# Editing a minibinder against a DUF3090 family protein

The target was a DUF3090 family protein from an Actinomycetota bacterium.

Target sequence: MSFHFESVDRFVAGTIGLPGEREFFIQARRAERVVTVAVEKMQVAALSDRLERLLTDLRRSDLALKVISAAVDNEALDTPIEPEFATGSMSISWDEASSTITVELYEVGSDEESSDSFLKVSLDLAQANAFVKRSKALVSSGRPPCPFCAIPVDPQGHLCPRANGYRR

Starting binder sequence: GKHKRLVDFIRLFKAEVERNGKREEYKAIPPVKIEVDDSVKEKDVKKYAREKLKIYKKEFLERVKEIANQ

The predicted pose of the binder on its target:
Amino acid sequence: MSFHFESVDRFVAGTIGLPGEREFFIQARRAERVVTVAVEKMQVAALSDRLERLLTDLRRSDLALKVISAAVDNEALDTPIEPEFATGSMSISWDEASSTITVELYEVGSDEESSDSFLKVSLDLAQANAFVKRSKALVSSGRPPCPFCAIPVDPQGHLCPRANGYRR
Amino acid sequence: GKHKRLVDFIRLFKAEVERNGKREEYKAIPPVKIEVDDSVKEKDVKKYAREKLKIYKKEFLERVKEIANQ
């Protein structure tokens, strides 16, 4: 099942559940059409980090791009929370010609060419920035510092630059 | 003229190891960022990303094995 939003009213990550047992979701909404997908905390963190880096690079490379602000979205996730699939791979695309960011979320196990389920959402720069701000606040809650590099990390661990050299 | 497209692929790798009788889970998200122009087809971008992801997965699993053997 594939879901495509050429524009949205809302694109947010959110959680339900108790600290340490939070379930993470991403929702896209246009009018009364709401699509929810399940994600992991680390996937939200990565998506937020990569979008933030993209926005920073765009602002540096094009002085005509304006500082983009959006109203802070502090609302709960839309109900009912019924995810269509669990997310495996994700992609962020920037298209210079249309000045559009596109986020694609693929069902886990869909990296084989015959993937059946994905969510594709087109965003303007303000919407992407709003997603980043909300997601960073959501993810940064309760992170302990890494004992090797002192950078806040997910309690389930990471490949630390000082501890392994994976990303050197 | 030609217009740039930037595509960043995000895939979470996970592996579990048993070390000193305790199960530990390791996670990583490798950077697969591709910059192309209008002349490059979407399927070719995805093919390139899949090839890079295979290489990174192998490197990730090798690093996890090294940690398990320390």

All structures and binding effects described here came from computation rather than measurement.

## Trial 1: P30D

With P30D, the predicted affinity stayed about where it was, and the starting design remained the reference, the best design so far. Binder Pro30, in the second strand, had only grazed target Arg50, and aspartate found no lasting partner. The binder shifted, bringing its Leu12 and Lys27 to target Glu40 without net benefit.

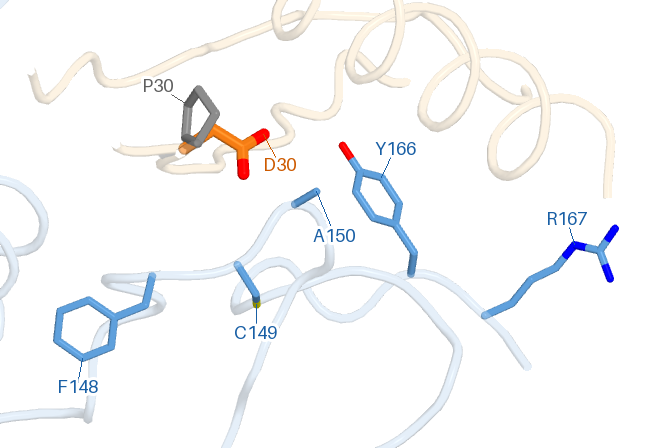
P30D near target Phe148, Tyr166 and Arg167, with the old side chain gray, the new one orange and target residues blue. Only one of the repeated predictions is pictured each time, with dashes for its possible hydrogen bonds; only those that persist from model to model count as bonds in the text.

## Trial 2: P30G/R50A

Taking on P30G/R50A produced essentially no change in modelled binding, and neither edit was kept. The binder's own Arg50, in its helix, had brushed target Asp111 and Glu113. The pose shifted and neither new residue held a contact, suggesting that both original side chains were dispensable.

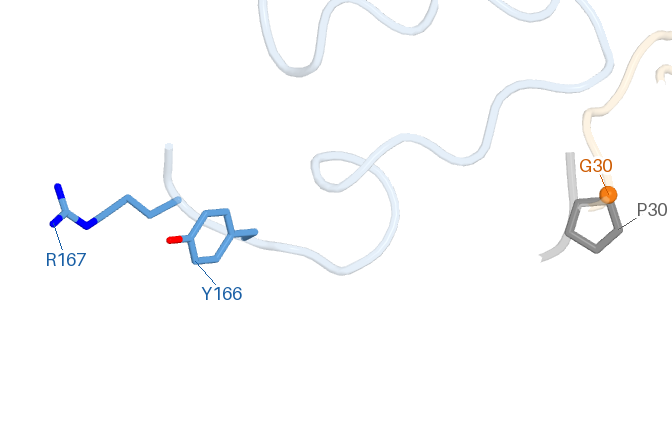
P30G beside target Tyr166 and Arg167.

## Trial 3: E25D

Here E25D lowered predicted binding sharply and was discarded. Binder Glu25, in the second strand, had lain just within reach of target Gln156, and the variant could not be placed reliably. So faint a contact did not explain the cost of a shorter side chain.

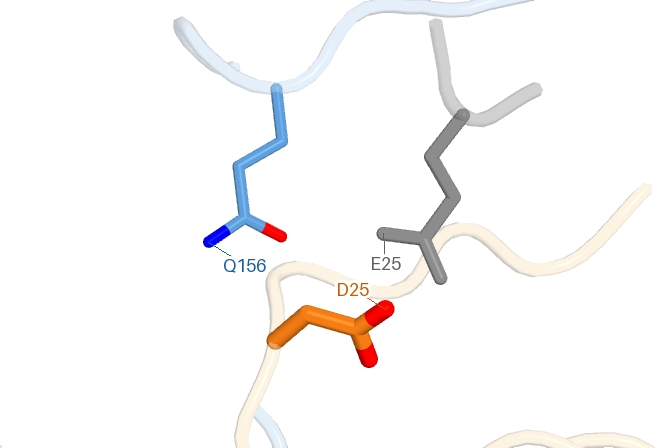
E25D overlaid on the reference pose, near target Gln156.

## Trial 4: F13L

The complex bearing F13L was predicted to be far looser than the reference, so Phe13 stayed. This first-strand binder residue had no persistent target contact, yet leucine left the binding mode uncertain. The ring may have supported the binder's fold, but the contacts offered no explanation.

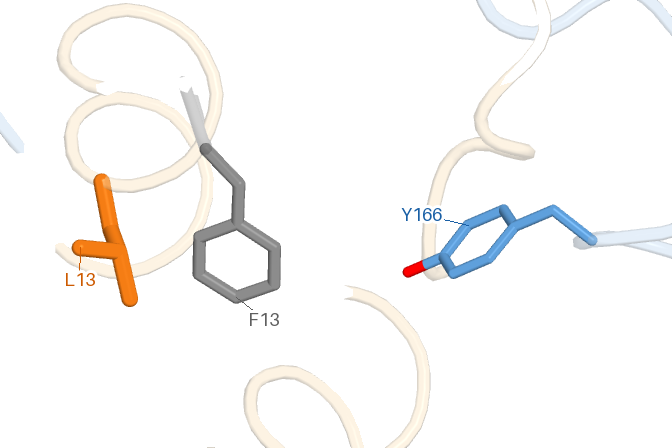
F13L overlaid on the reference pose, near target Tyr166.

## Trial 5: A28R

With A28R, the computed affinity fell steeply, and the edit was dropped. Binder Ala28, in the second strand, had lightly touched target Met42 and Leu159. A long, charged side chain may not have fitted there, although the variant gave no dependable pose to confirm this.

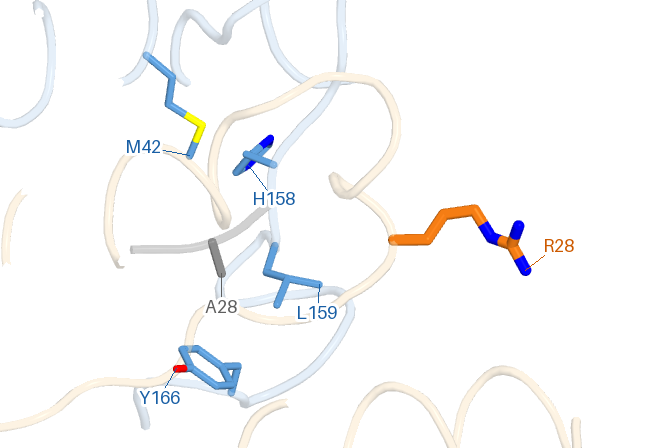
A28R overlaid on the reference pose, among target Met42, His158, Leu159 and Tyr166.

## Trial 6: R11H

Adopting R11H resulted in a predicted loss of binding, and the reference stood. Binder Arg11, in the first strand, had rested against target Ser89 and formed a salt bridge with target Asp111. Histidine offered only a hydrogen bond to Ser89, apparently too little compensation even with a new salt bridge from binder Lys27 to target Glu40.

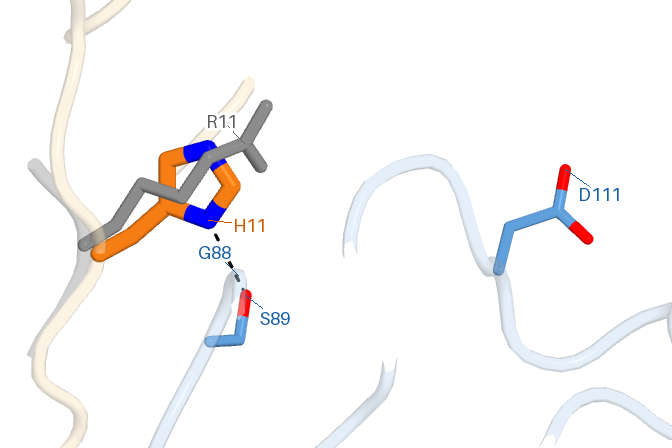
R11H with target Gly88, Ser89 and Asp111.

## Trial 7: P30Q

Here P30Q raised predicted binding, and the variant became the reference. Glutamine gave up proline's slight touch on target Arg50 and made no stable contact itself. Elsewhere, binder Leu6 settled against target Trp94, while target Glu40 gained packing from binder Leu12 and a salt bridge from binder Lys27. The benefit seemed indirect, and the Glu40 contacts alone could not explain it, having also appeared with P30D.

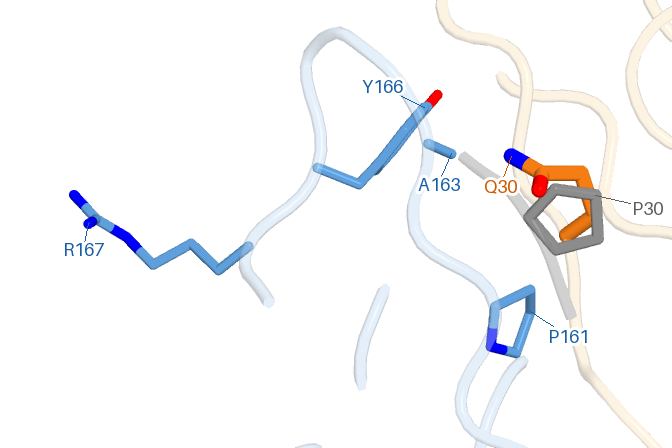
P30Q near target Pro161, Ala163, Tyr166 and Arg167.

## Trial 8: P31K

The complex carrying P31K was expected to be much looser than the reference, and the edit was rejected. Binder Pro31, in the second strand, had leaned on target Arg50, whereas the lysine variant had no trustworthy placement. Repulsion between the positive side chains was a plausible cause.

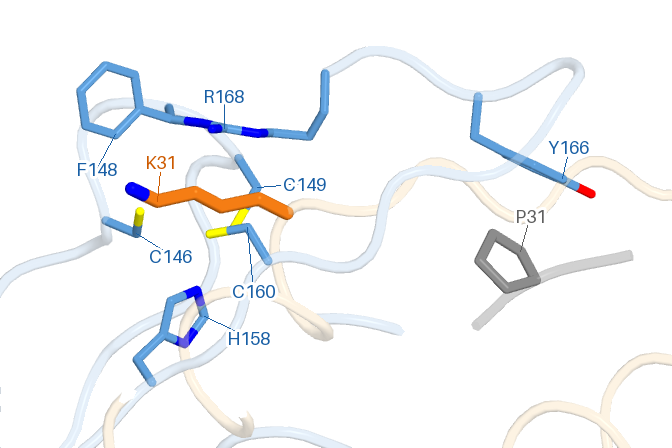
P31K overlaid on the reference pose, near target Phe148, His158, Tyr166 and Arg168.

## Trial 9: K27Y

With K27Y, the modelled affinity dropped greatly, and lysine was retained. Binder Lys27, in the second strand, had paired with target Glu40 and lain against target Met42. The variant could not be positioned with confidence, perhaps because this reference depended on a salt bridge that tyrosine could not supply.

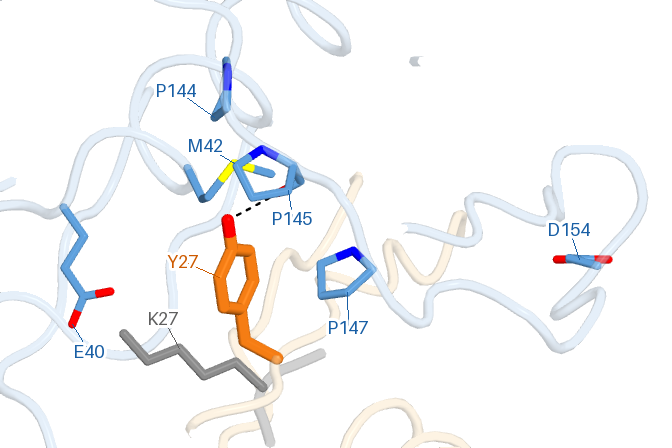
K27Y with target Glu40, Met42, Pro147 and Asp154.

## Trial 10: Y56F

Introducing Y56F brought no appreciable change in predicted binding, and it was not carried forward. Neither residue at this position in the binder's helix engaged the target consistently, so the hydroxyl appeared unimportant.

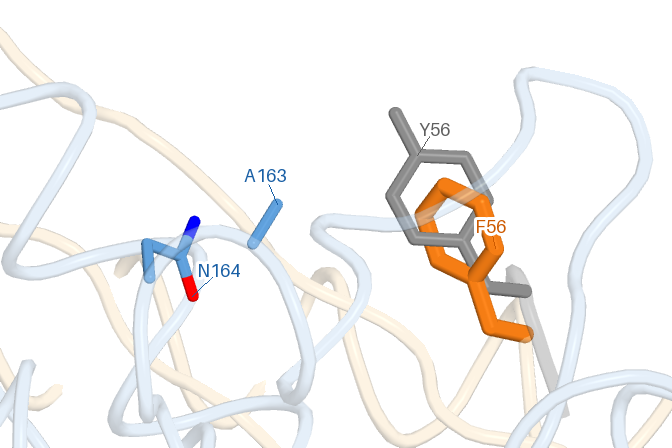
Y56F near target Ala163 and Asn164.

## Trial 11: K2R/K46Y

Here K2R/K46Y lowered computed binding substantially and was set aside. In the binder's opening loop, Arg2 lost the marginal contact of Lys2 with target Glu96. In its helix, Lys46 had formed a salt bridge with target Glu104 and a hydrogen bond with target Tyr106, whereas Tyr46 merely rested against Tyr106. The pose moved, also separating binder Lys33 from target Asp57. Losing the polar contacts of Lys46 seemed the likelier cause, but neither edit was tested alone.

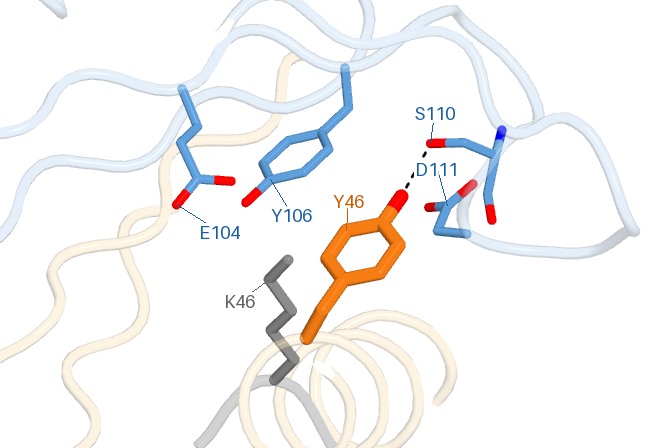
K46Y with target Glu104, Tyr106, Ser110 and Asp111.

## Trial 12: R5T/P31W

The complex bearing R5T/P31W was predicted to differ little in strength from the reference, which was retained. In the binder's first strand, Thr5 skimmed target Trp94 and Asp95 as Arg5 had. Binder Trp31 preserved proline's contact with target Arg50 in a shifted pose, suggesting room for a large ring.

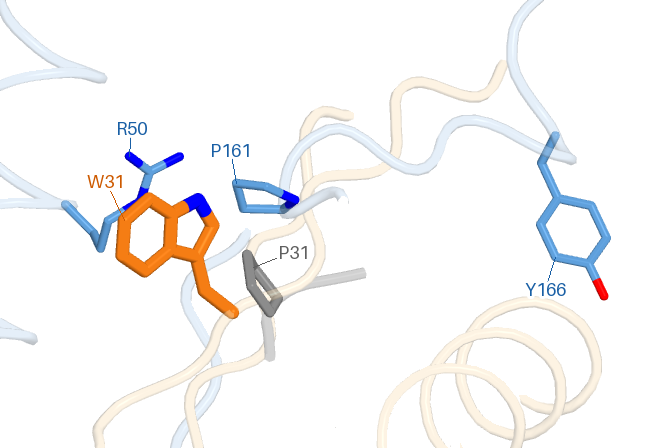
P31W with target Arg50, Pro161 and Tyr166.

## Trial 13: I10A

With I10A, the predicted affinity fell heavily, and the edit was discarded. Binder Ile10, in the first strand, had nestled among target Leu47, Arg50, Met90 and Ile92. Alanine kept the backbone hydrogen bond to Met90 but lost this packing, and binder Leu6, Val7 and Lys33 also lost contacts. Filling this largely hydrophobic patch appeared to anchor the strand.

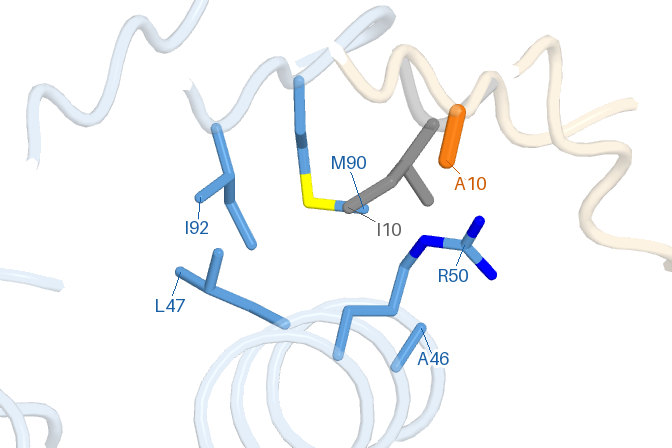
I10A among target Ala46, Leu47, Arg50, Met90 and Ile92.

## Trial 14: I10R

Taking on I10R led to a large loss of modelled binding, so Ile10 stayed. Arginine preserved the backbone bond to target Met90, but its side chain met only target Arg50, a like charge. The binder shifted, and its Pro31 and Lys33 lost their partners. Together with I10A, this suggested that the site needed nonpolar bulk.

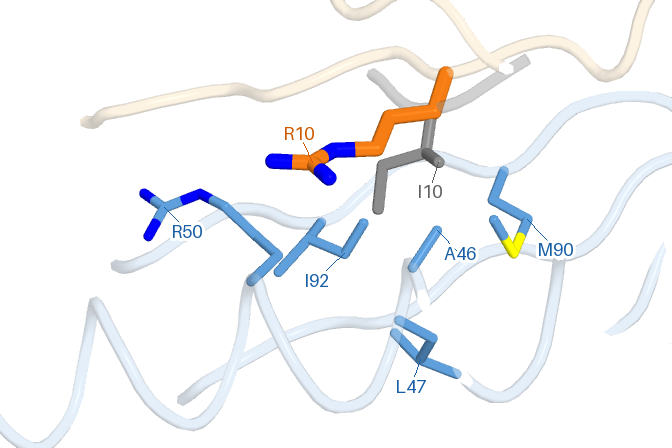
I10R among target Ala46, Leu47, Arg50, Met90 and Ile92.

## Trial 15: R11E/P31Y

Here R11E/P31Y raised predicted binding, and both edits entered the reference. Binder Glu11 gave up arginine's salt bridges to target Asp111 and Glu112 and lay against target Ser89. Binder Tyr31 kept the contact with target Arg50 and also reached Ala46 on the same helix, while the pose shifted and binder Lys14 met target Glu40. Broader coverage of the helix may have helped, but neither edit could be credited separately.

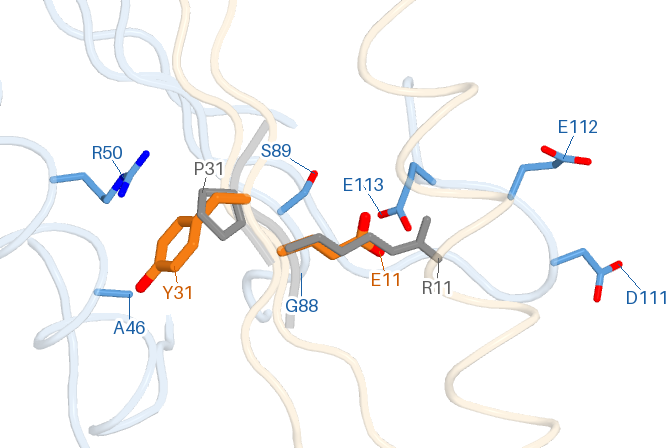
R11E/P31Y with target Ala46, Arg50, Ser89, Asp111 and Glu112.

## Trial 16: H3N/K27Y

The complex carrying H3N/K27Y was computed to be about as tight as the reference, and the pair was not kept. In the binder's opening loop, Asn3 retained histidine's contact with target Ala97 and added hydrogen bonds to that residue's backbone and to target Asp95. Binder Tyr27 stayed against target Met42, exchanging the Glu40 salt bridge for a backbone hydrogen bond with target Leu159. Losses elsewhere included the bridge from binder Lys33 to target Asp57. Either Asn3 or the changed reference might have made the previously damaging K27Y tolerable.

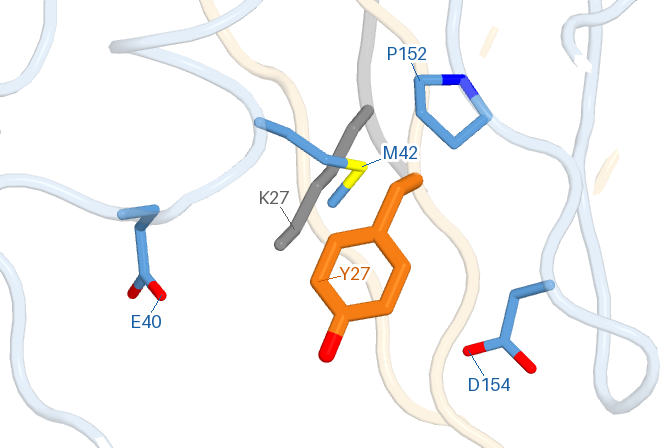
K27Y with target Glu40, Met42, Pro152 and Asp154.

## Trial 17: V7Y

With V7Y, the predicted affinity rose, and the variant became the reference. Like valine, Tyr7 in the binder's first strand lay against target Ser93, and binder Arg5 gained a salt bridge with target Asp95. The larger ring may have covered the neighbouring target strand more fully and steadied the pairing.

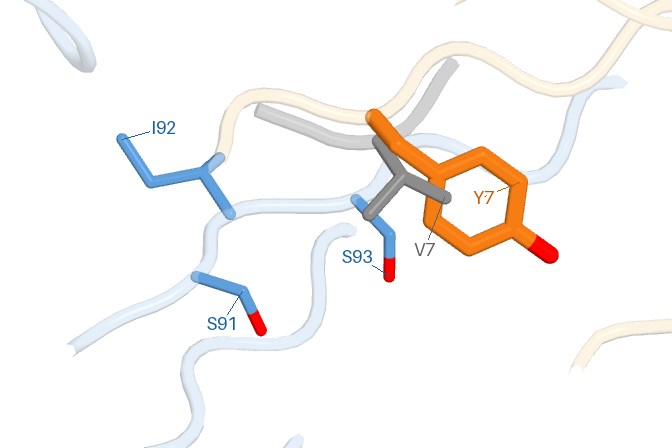
V7Y beside target Ser91, Ile92 and Ser93.

## Trial 18: I10L/E11A

Adopting I10L/E11A left modelled binding roughly unchanged, and the reference stood. In a shifted pose, binder Leu10 traded target Leu47 for Ala46 while keeping Arg50, Met90 and the backbone bond. Binder Ala11 only grazed target Gly88 and Ser89. Unless the edits offset each other, leucine was an adequate anchor and the glutamate side chain contributed little.

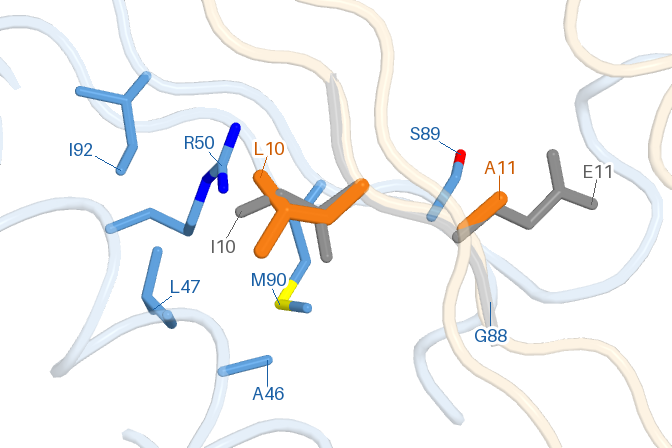
I10L/E11A with target Ala46, Leu47, Arg50, Ser89 and Met90.

## The design bearing V7Y/R11E/P30Q/P31Y

The best design overall came from trial 17 and carried V7Y/R11E/P30Q/P31Y. It was predicted to bind far better than the starting design, with a confidently modelled interface.

Final binder sequence: GKHKRLYDFIELFKAEVERNGKREEYKAIQYVKIEVDDSVKEKDVKKYAREKLKIYKKEFLERVKEIANQ

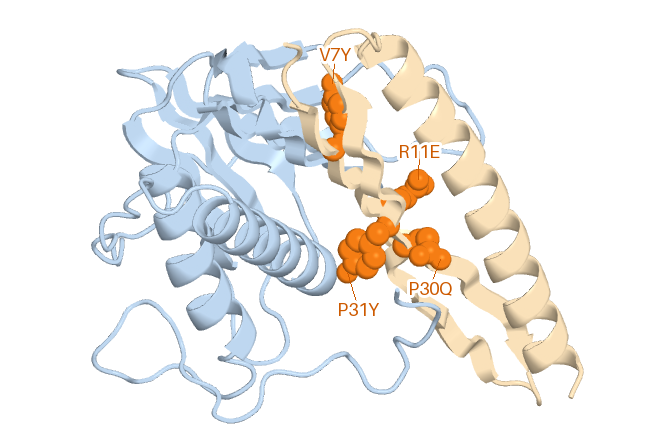
The whole final complex, with the target pale blue, the binder pale orange and the side chains changed by V7Y/R11E/P30Q/P31Y as orange spheres.

## What this target wanted from a binder

The predictions favored a binder strand paired with the target's strand, with backbone hydrogen bonds from binder Lys4, Leu6, Asp8, Ile10 and Leu12 to target Glu96, Trp94, Ile92, Met90 and Gly88, respectively. The clearest side-chain need was nonpolar bulk at binder position 10, supplied by isoleucine or probably leucine. Also favored were tyrosine at position 7, glutamine at position 30, and Tyr31 against the target helix in combination with Glu11.

Complementary charges surrounded this core: binder Arg5 faced target Asp95, binder Asp8 faced target Arg50, binder Lys14 and Lys27 faced target Glu40, and binder Lys46 faced target Glu104. Not every salt bridge was essential, since those of binder Arg11, Lys27 and Lys33 could be lost in some combinations without predicted cost.

The predictions argued against a small or positive residue at binder position 10, lysine at position 31, and the edits R11H, K2R/K46Y and unaccompanied K27Y. They also favored preserving binder Phe13, Glu25 and Ala28, where sparse contact with the target did not mean that an edit was safe.